Designing a minibinder against a Halobacteriales thioredoxin

An arginine, with its long hydrocarbon stem and charged tip, stands out from a helix of this Halobacteriales thioredoxin, close to an exposed strand edge. A 69-residue minibinder was modelled against this site. All structures and binding effects described here came from computation, and none was measured in an experiment.

Target: MTVPELEELVEAEPAVLAEFYSRSCPACDAQEPILGGVAREYEGVVAMVDPGEDFSALSEYGIRSTPSFVRFEEGEPAGTLADGVVGADRLLEFARTGAN

Starting binder: QRKRISAGFRARRKNSSDGGPLVVDSIERDKNGEVVLTFIDDDGKREPVRLEEFEPEDQARIERIAAIL

The two are predicted to dock like this:
Amino acid sequence: MTVPELEELVEAEPAVLAEFYSRSCPACDAQEPILGGVAREYEGVVAMVDPGEDFSALSEYGIRSTPSFVRFEEGEPAGTLADGVVGADRLLEFARTGAN
Amino acid sequence: QRKRISAGFRARRKNSSDGGPLVVDSIERDKNGEVVLTFIDDDGKREPVRLEEFEPEDQARIERIAAIL
């Protein structure tokens, strides 16, 4: 999805885990199946966001690498996680609590 | 049609004997404006599913997200 779509999504859903990814990103490719497993267990919405040409979104969320994760609660960003490929258990805990 | 959301979340079909939720893979609108859903089942297989097949609470969630489109 795009960044404007993410901004609408976080207003519509109480809990969102957003992955910011890029197209030429081997770590993002490795993350994808792990993220699928997270989506089966996570109570909120998992969003895959391609920031594309929207560099203002990268600055706004402090994103310097891909994949990066931002958790949203009640429409507000509530934490960022960037550590290469992140395992399912760590990502679920981050999505639920902000612990990383 | 170019409007779609790549979003993963749990949704339960009515009368599913498997008991497990499906993971929505994408939501889009066709040329008639109708919501088209793709799910990943327990076998990792992607398939289209009609909105009406889901529990009412999940239908409402899907509709809210589809309204972004």

At the start, the binder's first strand paired with the target's strand through backbone hydrogen bonds from S6 to target M48 and from G8 to target V46. Binder R10, V23 and D41 surrounded the arginine, target R40. The binder's helix laid I65 and I68 against target L9 and nearby glutamates, while R61 and R64 formed salt bridges with target E13. Each design below mutated the best binder so far, called the reference.

Design 1. R4Q, I68F and L69F together gave a large predicted loss. Helical I68 had rested against target E5, E8 and L9, whereas R4 and L69 had only grazed target E5. The mutant could not be placed reliably. A ring may have been too bulky at 68, but that mutation was not tested alone.

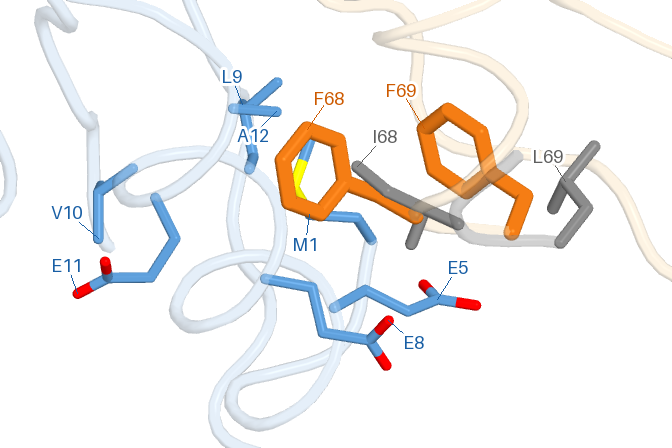
I68F and L69F laid onto the earlier pose near target E5, E8 and L9, with old side chains gray, new ones orange and target residues blue. Each close-up shows one of several predicted models, with close polar atoms joined by dashes; a bond that most other predictions lack is treated as absent in the text.

Design 2. R64N, I65L and L69M produced a predicted loss. They removed a charge that had paired with target E13 and reshaped the side chain touching target L9 and E13. With no dependable pose, the blame could not be divided.

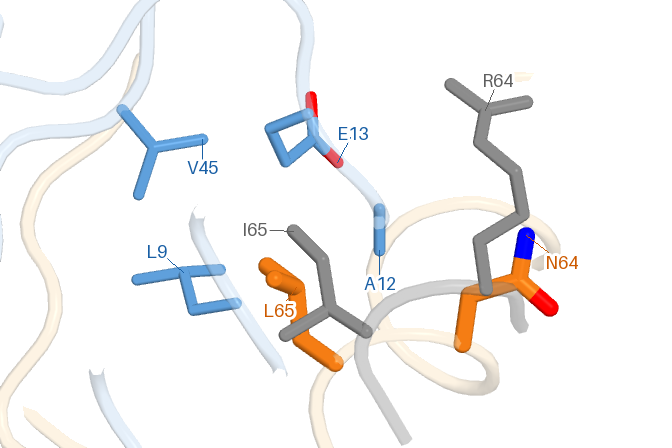
I65L and R64N near target L9, A12, E13 and V45.

Design 3. R64W alone brought a large predicted loss. Tryptophan could not replace the salt bridge to target E13, and the model settled on no convincing complex. The missing charge, the added bulk or both could have been responsible.

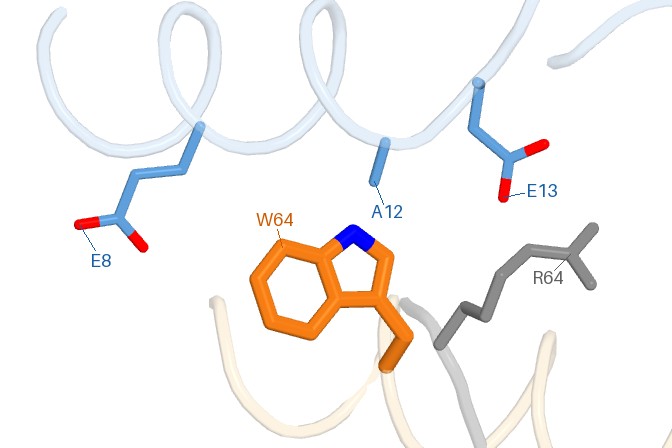
R64W beside target E8, A12 and E13.

Design 4. With R61Y, R64H and I65Y, the predicted loss was large. Both helical arginines that had paired with target E13 were gone, and a ring replaced the isoleucine against target L9. The binding mode became uncertain, perhaps because this acidic patch suited flexible, positive side chains better than aromatic ones.

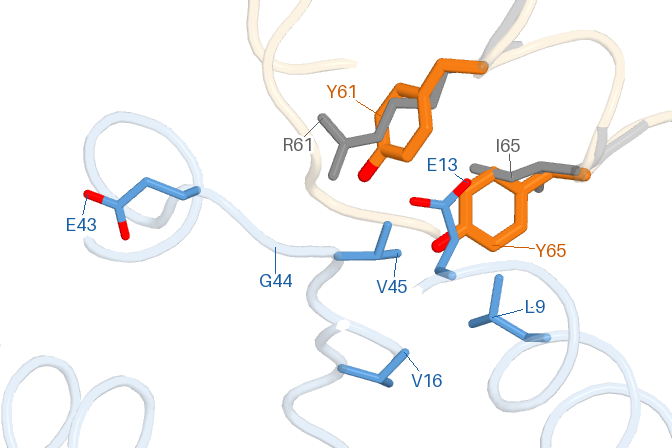
R61Y and I65Y laid onto the earlier pose near target L9, E13, E43 and V45.

Design 5. S6W, I68Y and L69N led to a predicted loss. Large rings replaced the serine paired with target M48 and the isoleucine against target E5, E8 and L9. Either might have caused crowding, but no trustworthy pose emerged to show it.

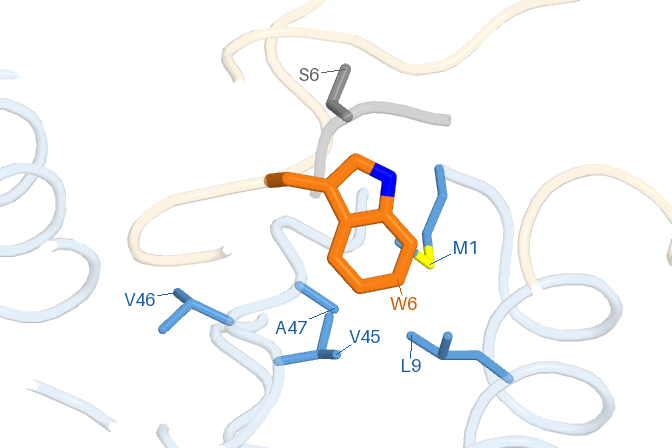
S6W laid onto the earlier pose near target M1, V45, V46 and A47.

Design 6. A7V gave a predicted gain and became the reference. In the first strand, alanine had only brushed target M1, V45 and V46, while valine made firm contact with M1. Binder R4 also reached target Y21 and M48, and binder L69 met target M1 as I5 left it. Valine's branched side chain favors strands and probably filled this nonpolar space better.

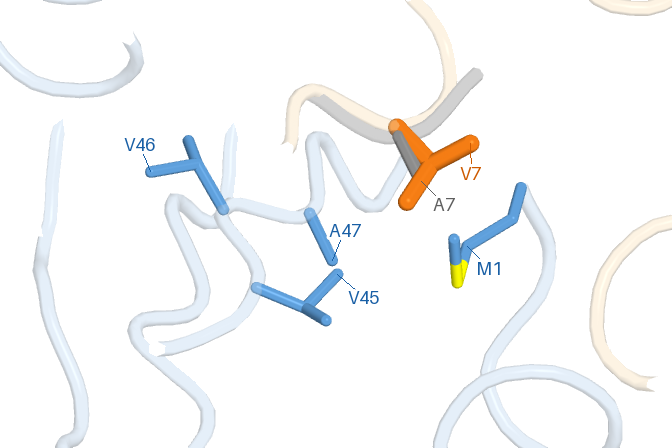
A7V with target M1, V45, V46 and A47.

Design 7. V36F left predicted binding essentially unchanged and was not kept. Neither side chain at this position in the third strand made lasting contact with the target.

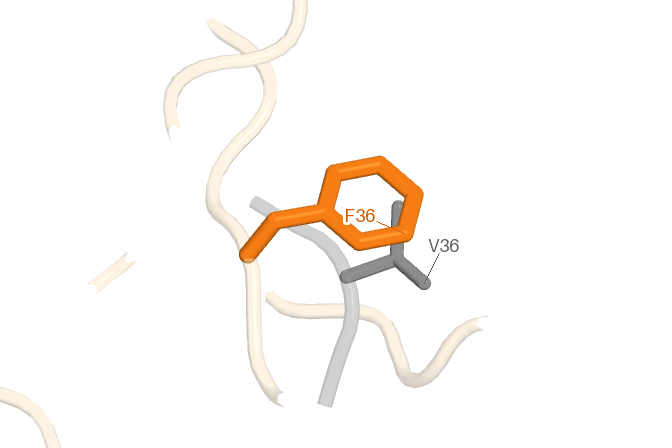
V36F with the old binder laid onto the new pose and no target residue near enough to draw.

Design 8. R10W, I40T and I65W resulted in a predicted loss. R10 had leaned on target R40 and hydrogen-bonded to the backbone of Y42. The binder now sat differently, with W10 against target E32, L35, G36, A39, V46 and M48 and its backbone bonded to V46. T40 lost a faint contact with target R40, and W65 touched target E8 and L9 instead of L9 and E13. The tryptophan's broad contact evidently did not make up for the other changes.

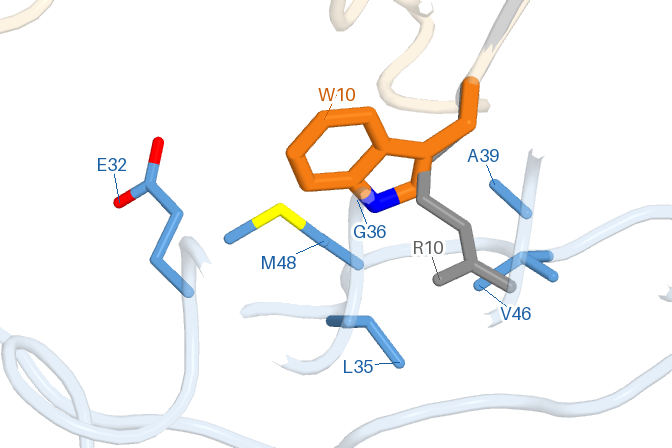
R10W with target E32, L35, G36, A39, V46 and M48, the old binder laid onto the new pose.

Design 9. S6T, G8Y and V23I yielded a large predicted gain, and all were carried forward. Y8 kept glycine's backbone bond to target V46, spread its ring over target L35, G36, V46 and M48, and hydrogen-bonded to target E32. T6 added side-chain contact with target M48, and I23, in the second strand, stayed against target A39 and R40. Binder V7 gained target V45 and A47 and I5 regained M1, while the recent contacts of R4 and L69 disappeared. Covering the nonpolar patch between the target's helix and strand was a plausible cause, though no mutation was isolated.

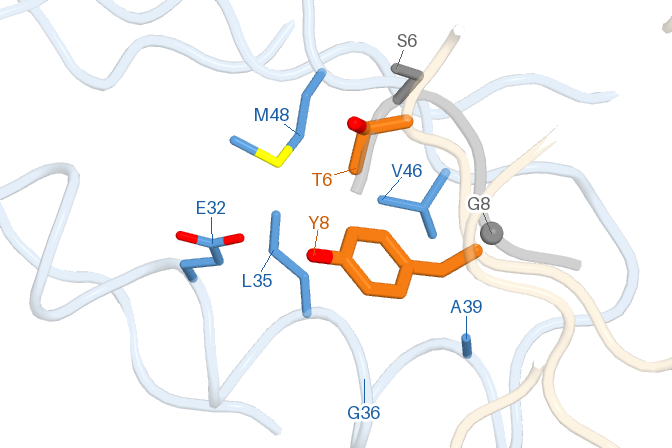
G8Y and S6T with target E32, L35, G36, V46 and M48.

Design 10. R10Q caused a predicted loss. Arginine had lain against target R40 and bonded to its backbone. Glutamine bonded to the backbone of target A39, R40 and Y42 but gave up the side-chain contact, a trade that seemed unfavorable in this setting.

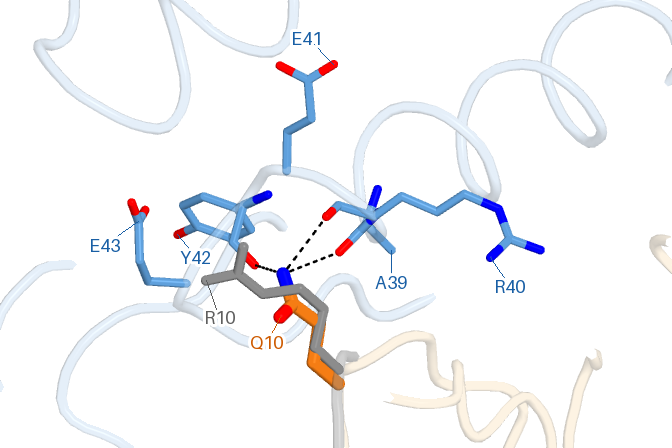
R10Q beside target A39, R40 and Y42.

Design 11. I68V earned a predicted gain and entered the reference. Valine touched the same target residues, E5, E8 and L9, while binder V7 lost target A47. The contacts did not explain the gain, although a tight space would fit both this result and the losses of designs with rings at 68.

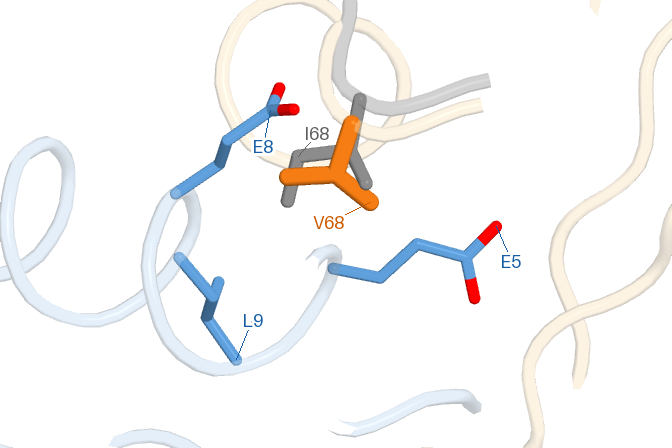
I68V against target E5, E8 and L9.

Design 12. For I23D, the model predicted a large loss. Aspartate formed a salt bridge with target R40 but lost isoleucine's contact with target A39. Among other shifts, binder Y8 left target L35, and binder R46 lost a salt bridge to target E32. Nonpolar cover at 23 was apparently worth more than the new charge pair.

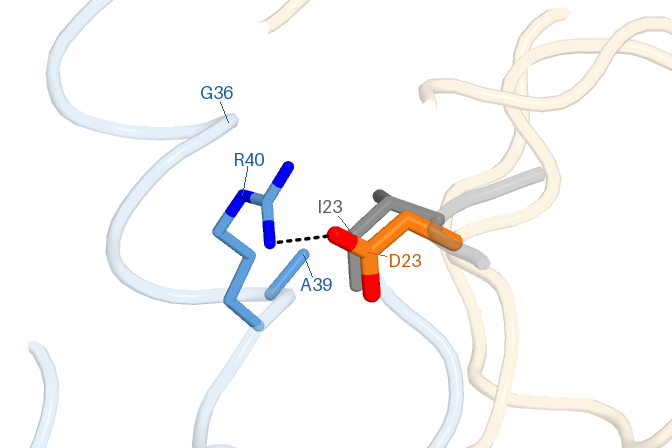
I23D near target G36, A39 and R40.

Design 13. F9V incurred a large predicted loss. Valine still touched target V45, but the strand's contacts shifted: binder V7 lost target V45, while I5 and T6 swapped partners between target M1 and M48. The larger ring may have been needed to seat the strand.

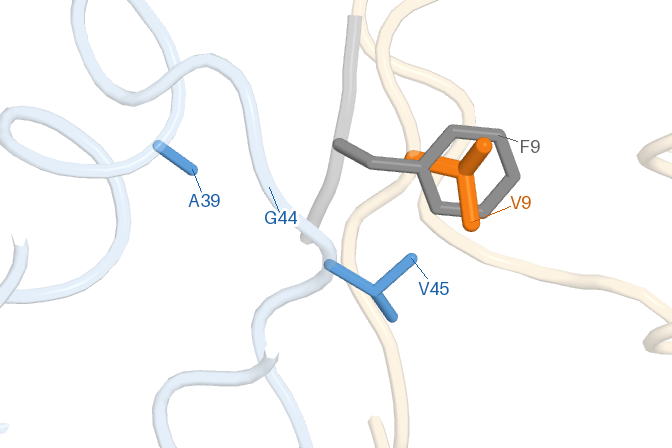
F9V near target A39, G44 and V45.

Design 14. Y8F made no appreciable predicted difference, so tyrosine stayed. Phenylalanine kept the backbone bond to target V46 and covered the same patch, without the hydrogen bond to target E32. A salt bridge from binder D42 to target R40 also vanished. The ring therefore seemed to matter more than its hydroxyl.

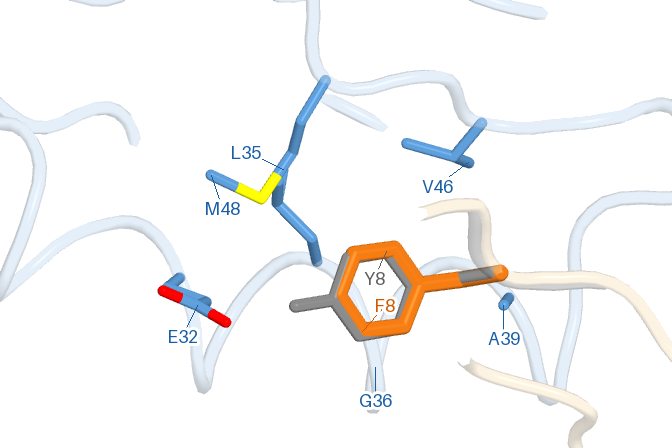
Y8F with target E32, L35, G36, V46 and M48.

Design 15. R10Q, V36F and I40L combined for a predicted gain and formed the new reference. Q10 bonded to the backbone of target A39 and R40, where arginine had reached R40 and E41. F36 stayed clear of the target, L40 lightly touched target G36 and R40, and binder Y8 gained target G36. On an earlier reference each, R10Q had been a loss and V36F neutral, so I40L or the combination may have helped. The small contact changes did not settle which.

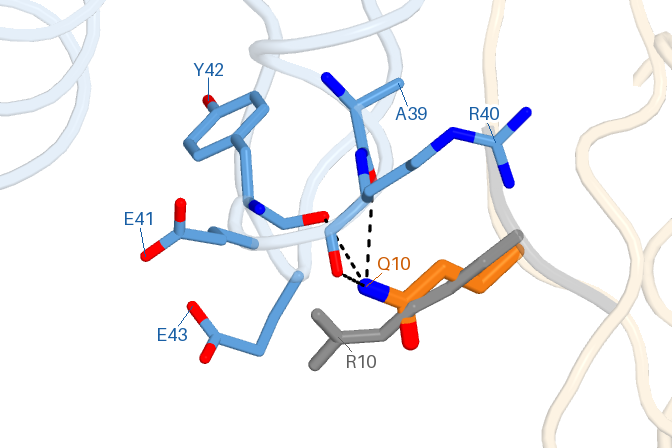
R10Q near target A39, R40 and E41.

Design 16. Y8P, I23V and L69F came with a large predicted loss. No reliable complex was obtained. Proline removed the ring over target L35, V46 and M48, and it lacks the backbone NH used in strand pairing. That made it the likeliest cause, although the smaller residue beside target A39 and the ring at the binder's end could have contributed.

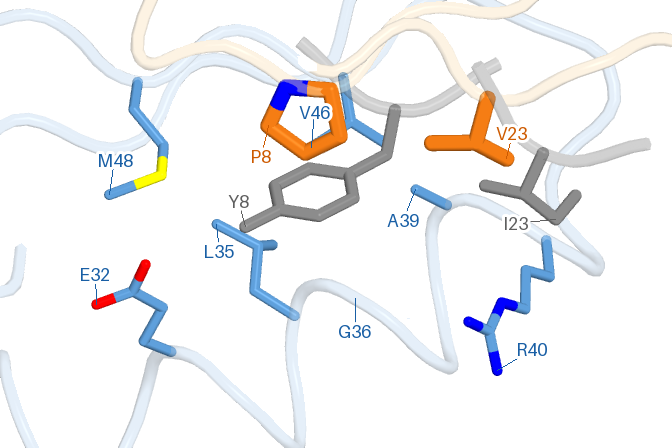
Y8P and I23V near target L35, A39, R40, V46 and M48.

Design 15 was the best overall, with a confidently modelled interface and a large predicted gain over the start. It carried S6T, A7V, G8Y, R10Q, V23I, V36F, I40L and I68V.

Final binder: QRKRITVYFQARRKNSSDGGPLIVDSIERDKNGEVFLTFLDDDGKREPVRLEEFEPEDQARIERIAAVL

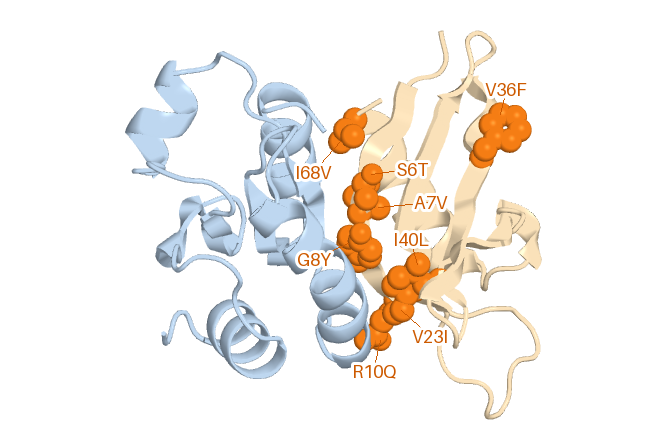
The final complex, with the target pale blue, the binder pale orange and side chains that differ from the start as orange spheres.

The predictions favored a binder strand paired with target V46 and M48 through positions 8 and 6. Along it, they preferred small branched residues at 6 and 7, tyrosine or phenylalanine at 8 over the target's nonpolar patch, and phenylalanine at 9 against target V45. Around target R40, they favored a nonpolar residue at 23 and backbone hydrogen bonding from 10, where the choice of side chain depended on context. The best binder's helix kept arginines at 61 and 64, though only R61 still bridged to target E13, and placed compact aliphatic residues at 65 and 68 against target L9. The changes to avoid, by these predictions, were aspartate at 23, valine at 9, tryptophan at 64 and, on evidence from combined mutations only, proline at 8 and rings elsewhere on the helix's binding face.